# Meeting a Polar, Glycine-Lined Surface on Serine Acetyltransferase: a Nanobody Design Review

The target is serine acetyltransferase from a member of the Bacillota, an enzyme that takes part in making cysteine from serine. The site chosen on it poses a mixed chemical problem. Lysines and acidic residues lie close together, so a charged binder side chain can find a partner and a like charge within the same small area. Between them are isoleucines and valines that offer greasy contact, and glycine-rich loops whose exposed backbone can hydrogen-bond. A binder has to satisfy all three at once.

The binder is a nanobody, numbered here sequentially along the chain shown. Both the structures and the binding outcomes below come from computation, not from experiment, and any of them may be mistaken.

Target sequence: MGCCDFIKADLYRYCGNTRIKDFIKQYLTAEGFRFSVWLRICCFAKKKIYTKYTIFPVALVFFKHYKYKYGYDISYNADIGPGLLIFHISNIVLAPKKVGKNMTISQGCTVGMVIKDGIKEFPIIGDNVYMAPGSKIIGGITVGNNVAVGTNCVLNKSVADDAVVVGIPGRVISYKGAKEYVNNSI

Starting binder sequence: QVQLQESGGGLVQAGGSLRLSCTVSGRTFSVGIMGWFRQAAGKGREFVAAMIWLYGDTYHTDSVKGRFTISKDSAKNTMYLQMNSLKPEDTAVYYCAHQLRSSMRFTPETFDNWGQGTQVTVSS

Structure prediction before any mutation:
């Protein structure tokens, strides 16, 4: 998949369409989509010599502007699958080892490492994961596909596919999955 | 919780090939890292290869790169180690292992569950 494919996948998550007018509308009205456009441009432009010294420096300025303006602490080097949906500003840290497609994340969420035995360990996250407001996925754990993490939940242990997790620390309360929360999936 | 059983070991001539299998069961095997270790006589367990089950990303120790390939069959809940161009120094007991931790430090201490092992002997 190329840069345009990722941007189209991200756009689809917000409105269910990928037409030019939908791009313009979402770019002008959705902070999360606007940020994800520059995230994707930076990620891909850095990889090729022709764009690394031309497009990438310009894109990086816009990326850093929106990163700081909206409070999205997400690296363009992070391995984030297509179809990223960010519901709200602000206070988001998304620093996984890898996250799959259709990641759905809200304000106040953290995906971050812990240091264990002197080693930084980062979460591995599957497809179609929903992170409700204020939820945390922390440390060297694996989160399966179609997992929903409830409001303010602190998930610090691996969970299988379809888990619904709540509480501090996170506990699985069902295996109904995240389908109700992950709309316009690709 | 995760249960592992290796098979496919045996005696093989130098330069030959062998395919190890690891049958996996348990709800959490698919969320974590699967690995192969080996233990030669009189030595500790040594990392050979690992795979992030969810994505199929693979890692190999330098001495086996290009010769060994780790893979999976998700329908059969089975991990494989294809060993080609075998050398006498590859002789060891091979262990299948699993960690729920997402640690990229592949040592015996980071893995939680182990199989019983299967002997691979490479004759010169």
């Amino acid at each position: 998949m190329g840069c345009c494919d990722f941007i189209k996948a991200d756009l689809y998550r917000y409105c269910g369409n990928t037409r030019i007018k939908d791009f313009i509308k979402q770019y002008l009205t959705a902070e999360g989509f606007r940020f994800s456009v520059w995230l994707r441009i930076c990620c891909f432009a850095k990889k090729k010599i022709y764009t690394k010294y031309t497009i990438f420096p310009v894109a990086l300025v816009f990326f850093k502007h929106y990163k700081y303006k909206y409070g999205y602490d997400i690296s363009y080097n992070a391995d984030i699958g297509p179809g990223l949906l960010i519901f709200h500003i602000s206070n988001i840290v998304l620093a996984p080892k890898k996250v799959g497609k259709n990641m759905t994340i809200s304000q106040g969420c953290t995906v971050g490492m812990v240091i264990k035995d002197g080693i930084k360990e980062f979460p591995i996250i599957g497809d179609n994961v929903y992170m409700a407001p204020g939820s945390k996925i922390i440390g060297g754990i694996t989160v399966g596909n179609n997992v929903a993490v409830g409001t303010n939940c602190v998930l610090n242990k691996s969970v299988a596919d379809d888990a619904v997790v709540v509480g501090i620390p996170g506990r699985v309360i069902s295996y109904k999955g995240a389908k109700e929360y992950v709309n316009n999936s690709i | 919780q995760v249960q592992l059983q290796e098979s496919g070991g045996g005696l093989v001539q130098a330069g030959g090939s062998l395919r190890l299998s690891c049958t996996v069961s348990g709800r959490t095997f698919s969320v974590g890292i699967m690995g192969w270790f080996r233990q030669a006589a009189g030595k500790g367990r040594e990392f050979v290869a690992a795979m992030i089950w969810l994505y199929g990303d693979t890692y190999h120790t330098d001495s086996v790169k290009g010769r060994f390939t780790i893979s999976k069959d998700s329908a059969k809940n089975t991990m494989y180690l294809q060993m080609n161009s075998l050398k006498p120094e590859d002789t060891a007991v091979y262990y299948c292992a699993h960690q729920l931790r997402s640690s990229m430090r592949f040592t015996p201490e980071t893995f939680d569950n182990w199989g019983q092992g299967t002997q691979v002997t490479v004759s010169s």

In the starting model, the third binding loop (CDR3) does much of the polar work. Binder Arg101 forms salt bridges with target Asp117 and Glu121, although target Lys116 sits close by with the same charge. Binder Ser102 hydrogen-bonds around target Gly140, Ile141 and Thr142. From CDR2, binder Tyr55 lies against target Lys98, Gly100, Ile124 and Ile125, while binder Asp57 pairs with Lys98. Each mutation below is made on the working design, meaning the best design so far.

## Serine 103 to tyrosine

In simulations of the complex with the target, the serine 103 to tyrosine mutant is predicted to bind less favorably than the working design, which stays unchanged. Ser103, in CDR3, hydrogen-bonds to target Glu121. Tyr103 instead rests against target Ile119 and Glu121, and neighboring binder Arg101 loses its packing on target Lys116. A likely reason is that the larger ring costs more in this polar corner than its added contact returns.

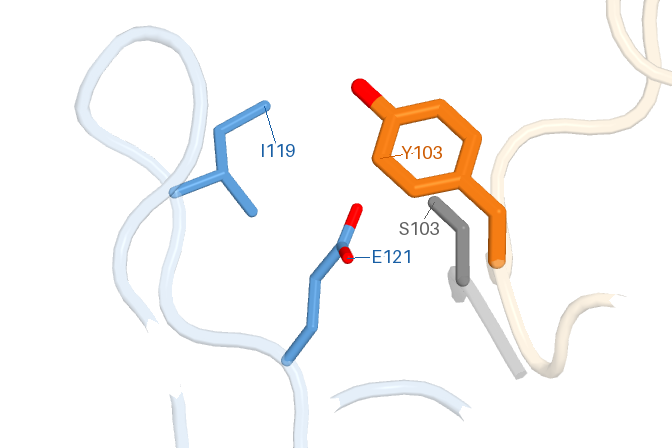
Serine 103 to tyrosine, with target residues Ile119 and Glu121; the old side chain is gray, the new one orange and the target blue. In every panel, a dashed line is a polar contact in that particular model; a bond that most other predictions lack is treated as absent in the text.

## Tyrosine 55 to lysine

According to the prediction, tyrosine 55 to lysine makes the binder much worse at holding the target, and the mutation is not kept. Tyr55, in CDR2, packs on target Lys98, Gly100, Ile124 and Ile125, and its side chain hydrogen-bonds to the backbone of Gly100 and Ile125. With Lys55, the model finds no placement it can trust, so there are no new contacts to read. Lysine lacks an aromatic ring and brings a positive charge near target Lys98, which probably explains at least part of the loss.

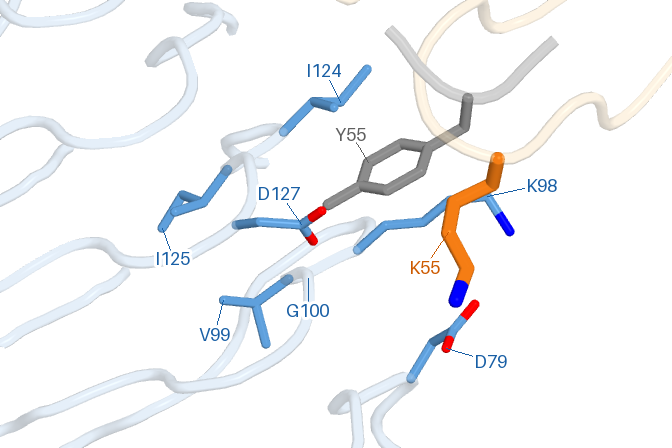
Tyrosine 55 to lysine, shown with target residues including Lys98, Gly100, Ile124 and Ile125.

## Arginine 101 to tryptophan

Introduced into this binder, arginine 101 to tryptophan is a setback for binding, by the model's estimate, and the working design stands. Arg101, in CDR3, bridges to target Asp117 and Glu121 while also packing on Lys116. Trp101 turns to target Gly140 and Ile141, and binder Tyr55 loses its contact with target Ile125. Tryptophan is uncharged, so the lost pairing with two acidic residues is the plausible cause.

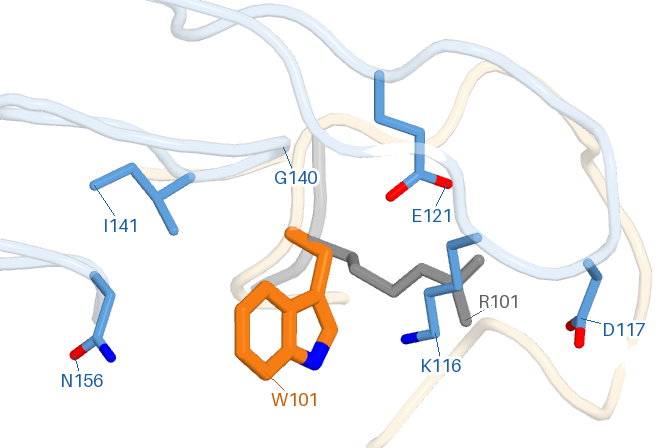
Arginine 101 to tryptophan, with target residues including Lys116, Asp117, Glu121, Gly140 and Ile141.

## Leucine 54 to isoleucine

In simulations of the complex with the target, the leucine 54 to isoleucine mutant is predicted to bind about as favorably as the working design, and it is not carried forward. Leu54, in CDR2, packs on target Gly126. Ile54 makes only glancing contact with Gly126, Ile124, Val143 and Asn145. The two side chains are similar in size and greasiness, which fits the small predicted difference.

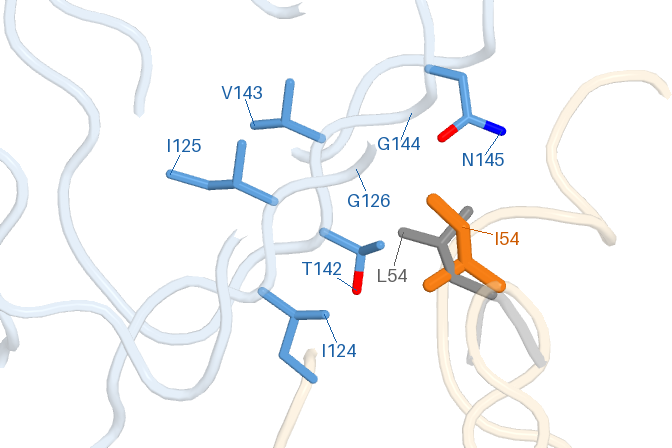
Leucine 54 to isoleucine, with target residues including Ile124, Gly126, Val143 and Asn145.

## Arginine 105 to proline

According to the prediction, arginine 105 to proline makes the binder much worse at holding the target, so the working design is kept. Arg105, late in CDR3, packs on target Ile119. Pro105 holds no lasting contact with the target, and neighboring binder Met104 also loses its packing on target Lys97. Proline restricts the backbone, and that may disturb the loop beyond the mutated position.

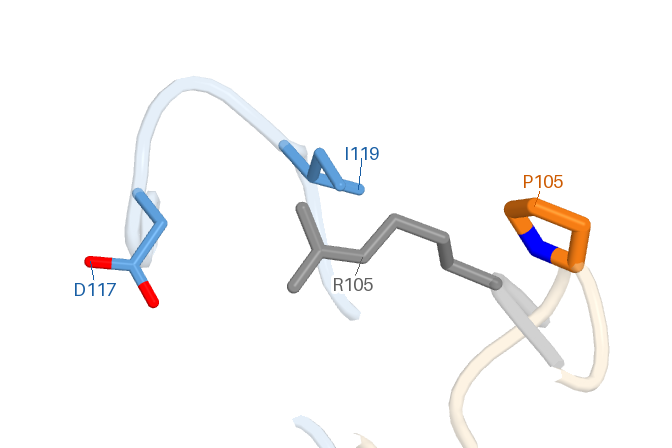
Arginine 105 to proline, with target residues Asp117 and Ile119.

## Leucine 54 to glutamine

Introduced into this binder, leucine 54 to glutamine is predicted to be an improvement for binding, and it becomes part of the working design. Leu54 packs on target Gly126, whereas Gln54 only grazes Gly126 and Asn145. Changes appear elsewhere: binder Ser30 gains a hydrogen bond to target Asp161, and the backbone of binder Leu100 gains one to target Thr142. Against that, binder Val31 gives up packing on Thr142 and Val159, and Tyr55 loses its contact with Ile125. A polar side chain may simply suit the edge near Asn145 better, but the light contacts do not settle the matter.

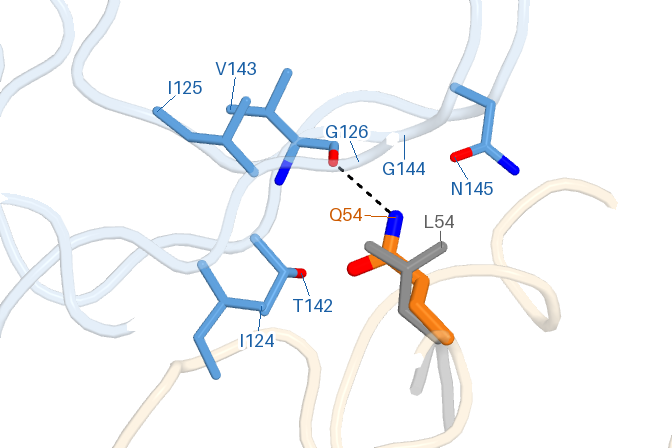
Leucine 54 to glutamine, with target residues including Gly126, Thr142 and Asn145.

## Glycine 32 to threonine

In simulations of the complex with the target, the glycine 32 to threonine mutant is expected to bind about as favorably as the working design, which continues without it. Gly32, in CDR1, makes a backbone hydrogen bond to target Thr142. Thr32 loses that bond and keeps only a slight touch on the same residue. Meanwhile, binder Val31 gains packing on target Ile124, Thr142 and Gly144, which could offset the loss.

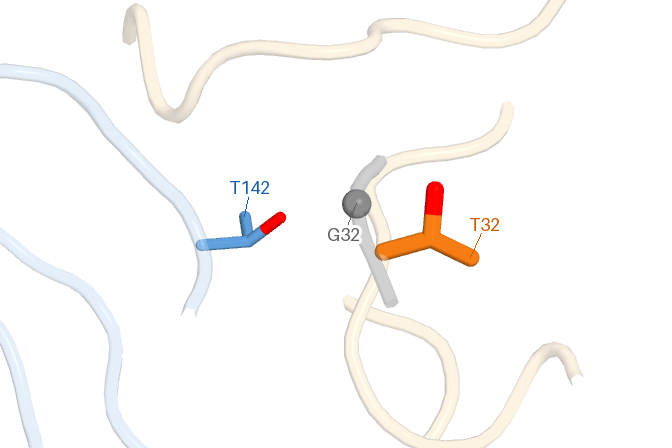
Glycine 32 to threonine, with target residue Thr142.

## Serine 102 to leucine

According to the prediction, serine 102 to leucine makes the binder much worse at holding the target, and it is left out. Ser102, in CDR3, uses its side chain to hydrogen-bond to the backbone of target Phe122 and Ile141, and shares a backbone-to-backbone bond with Gly140. It also packs on Ile124 and Gly140. For Leu102, the model offers no dependable pose. Leucine's side chain cannot hydrogen-bond and is bulkier, and either trait could be at fault.

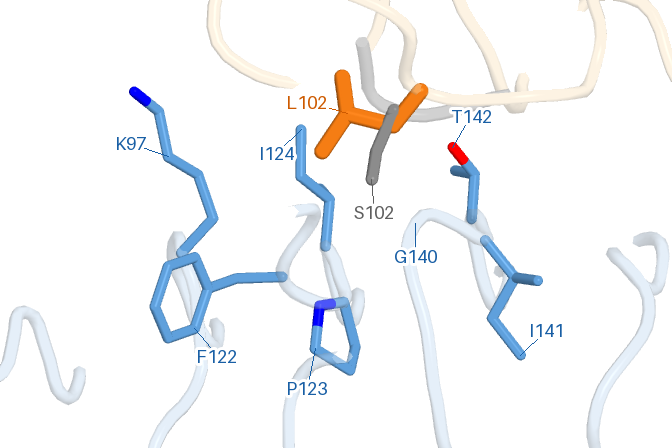
Serine 102 to leucine, with target residues including Phe122, Ile124, Gly140 and Ile141.

## Leucine 100 to alanine

Introduced into this binder, leucine 100 to alanine is expected to be a nearly neutral change for binding, and the working design keeps its leucine. Leu100, in CDR3, meets target Thr142 and Ser158 through its backbone. Ala100 still makes backbone hydrogen bonds to both, though the backbone-to-backbone bond with Thr142 is no longer seen, and binder Val31 gains packing on Thr142. Because the listed contacts come from the backbone, a shorter side chain plausibly matters little.

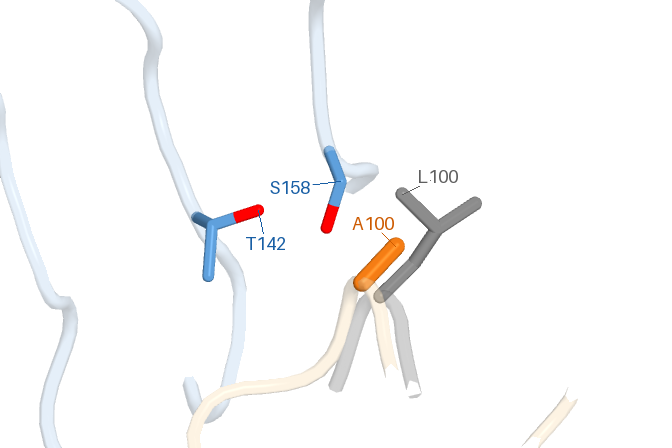
Leucine 100 to alanine, with target residues Thr142 and Ser158.

## Arginine 101 to tryptophan, now beside glutamine 54

In simulations of the complex with the target, the arginine 101 to tryptophan mutant is predicted to bind far less favorably than the working design, which is retained. Arg101 again bridges to target Asp117 and Glu121. Trp101 packs on target Ile141 and Lys157, while binder Val31 gains contacts with Thr142 and Gly144, and Ser102 gains one with Ile141. These extra contacts apparently do not make up for the missing charge pairs.

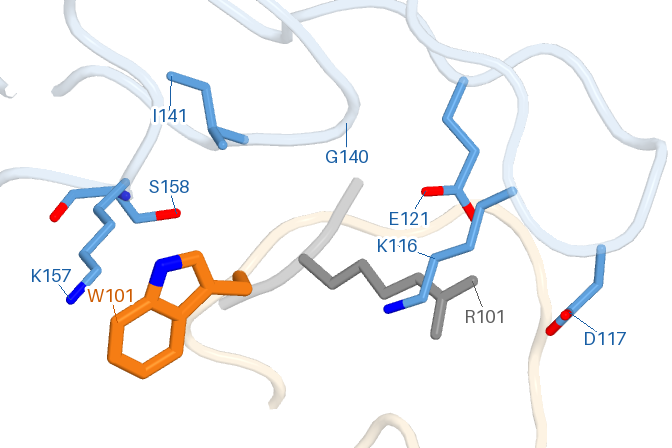
Arginine 101 to tryptophan in the design carrying Gln54, with target residues including Asp117, Glu121, Ile141 and Lys157.

## Glycine 32 to tyrosine

According to the prediction, glycine 32 to tyrosine makes the binder better at holding the target, and the mutation joins glutamine 54 in the working design. The Gly32 backbone bond to target Thr142 disappears, and Tyr32 itself only brushes that residue. The gains are in its CDR1 neighbors: binder Phe29 packs on target Val159 and Ala160, and Val31 on Ile124. The large aromatic side chain may favor a loop arrangement that presents these residues, though the contacts do not prove it.

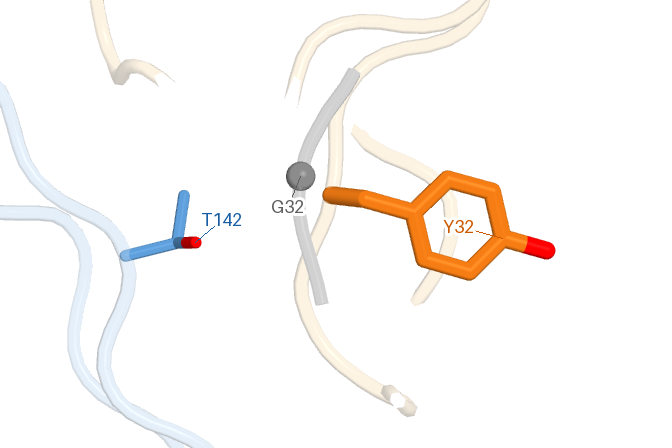
Glycine 32 to tyrosine, with target residue Thr142.

## Tyrosine 55 to histidine

Introduced into this binder, tyrosine 55 to histidine is a large setback for binding in the prediction, and tyrosine stays. His55 still packs on target Lys98 and hydrogen-bonds to the backbone of Ile125. It loses Tyr55's packing on Gly100 and Ile124 and its hydrogen bond to the backbone of Gly100. Histidine is aromatic but smaller, so it probably cannot cover the same surface.

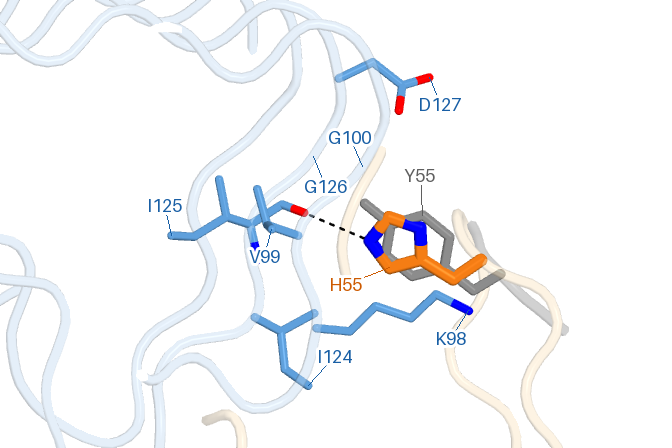
Tyrosine 55 to histidine, with target residues including Lys98, Gly100, Ile124 and Ile125.

## Arginine 105 to valine

In simulations of the complex with the target, the arginine 105 to valine mutant is predicted to bind about as favorably as the working design, and it is not adopted. Here Arg105 forms a salt bridge with target Asp117, while Val105 packs on Ile119 instead. Greasy contact with isoleucine seems to compensate for the lost charge pair.

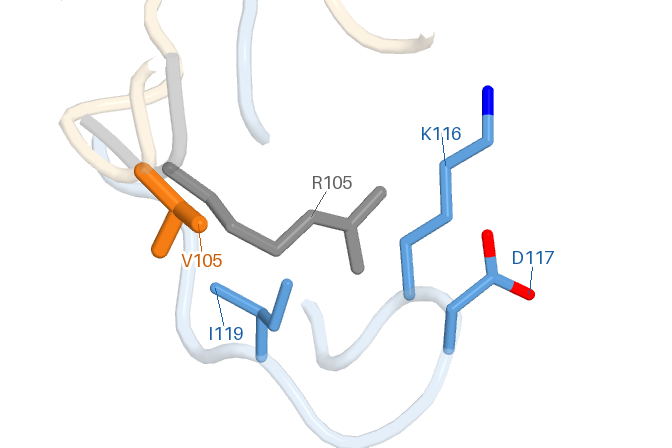
Arginine 105 to valine, with target residues Lys116, Asp117 and Ile119.

## Leucine 100 to glycine

According to the prediction, leucine 100 to glycine makes the binder worse at holding the target, so leucine remains. Gly100 keeps backbone hydrogen bonds to target Thr142 and Ser158, the same ones listed for the alanine mutant. The contacts therefore do not explain the loss. Glycine's extra flexibility in the loop is one possible reason.

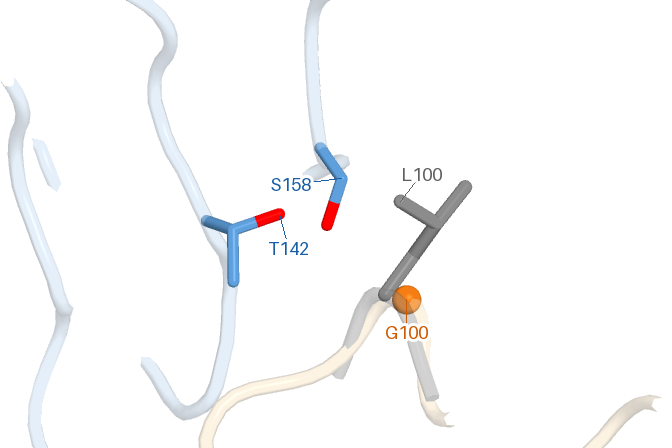
Leucine 100 to glycine, with target residues Thr142 and Ser158.

## Serine 102 to aspartate

Introduced into this binder, serine 102 to aspartate is a large setback for binding, as modelled, and serine is kept. Asp102 retains the backbone-to-backbone bond with target Gly140 and packing on Ile124 and Gly140. It loses the side-chain bonds to the backbone of Phe122 and Ile141, and binder Leu100 loses backbone bonds to Thr142 and Ser158. The added negative charge and larger side chain seem poorly suited to serine's place.

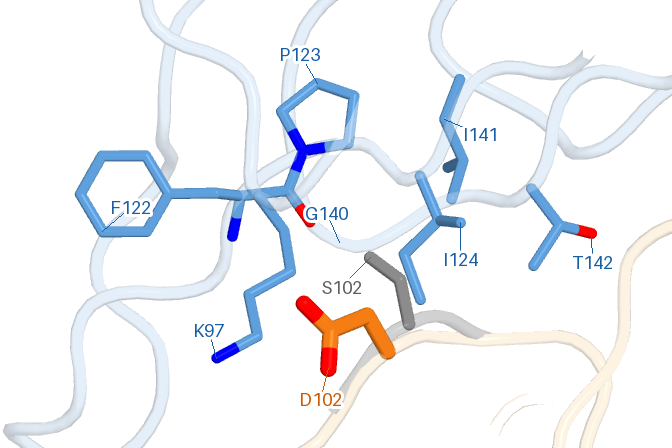
Serine 102 to aspartate, with target residues including Phe122, Ile124, Gly140, Ile141 and Thr142.

## The resulting design

The best design carries two mutations, leucine 54 to glutamine and glycine 32 to tyrosine, and is predicted to bind far better than the starting binder. In its final model, Gln54 hydrogen-bonds to target Asn145, and Ser30 to Asp161.

Final binder sequence: QVQLQESGGGLVQAGGSLRLSCTVSGRTFSVYIMGWFRQAAGKGREFVAAMIWQYGDTYHTDSVKGRFTISKDSAKNTMYLQMNSLKPEDTAVYYCAHQLRSSMRFTPETFDNWGQGTQVTVSS

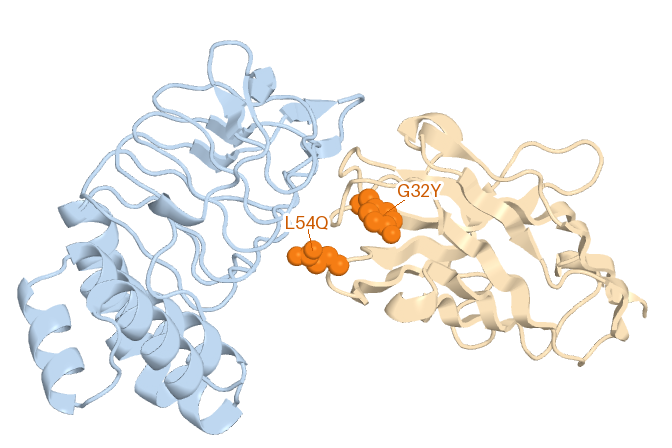
The whole final complex, with the target pale blue, the binder pale orange, and the side chains that differ from the start, Tyr32 and Gln54, as orange spheres.

## What this target wants from a binder

The predictions favor a binder that keeps tyrosine at 55, where a broad aromatic side chain covers target Lys98, Gly100 and Ile124 and also hydrogen-bonds to backbone; neither lysine nor histidine replaces it. They favor a small, uncharged, hydrogen-bonding side chain at 102, since leucine and aspartate both fare far worse. At 101 they favor a positive charge facing Asp117 and Glu121, and tryptophan loses in both backgrounds tried. Serine at 103 is preferred to tyrosine, the only alternative tested.

Around this core, polar glutamine at 54 is favored over leucine, while isoleucine gains nothing. Tyrosine at 32 helps where threonine does not, seemingly through its neighbors more than through its own contact. Position 105 accepts arginine or valine but not proline, and position 100 tolerates alanine better than glycine. The main things to avoid are bulk or negative charge at 102, loss of the positive charge at 101, and proline at 105. Binder Val31, Ile52, Asp57 and Met104 also touch the target in the final model, but they were never varied, so their importance remains open.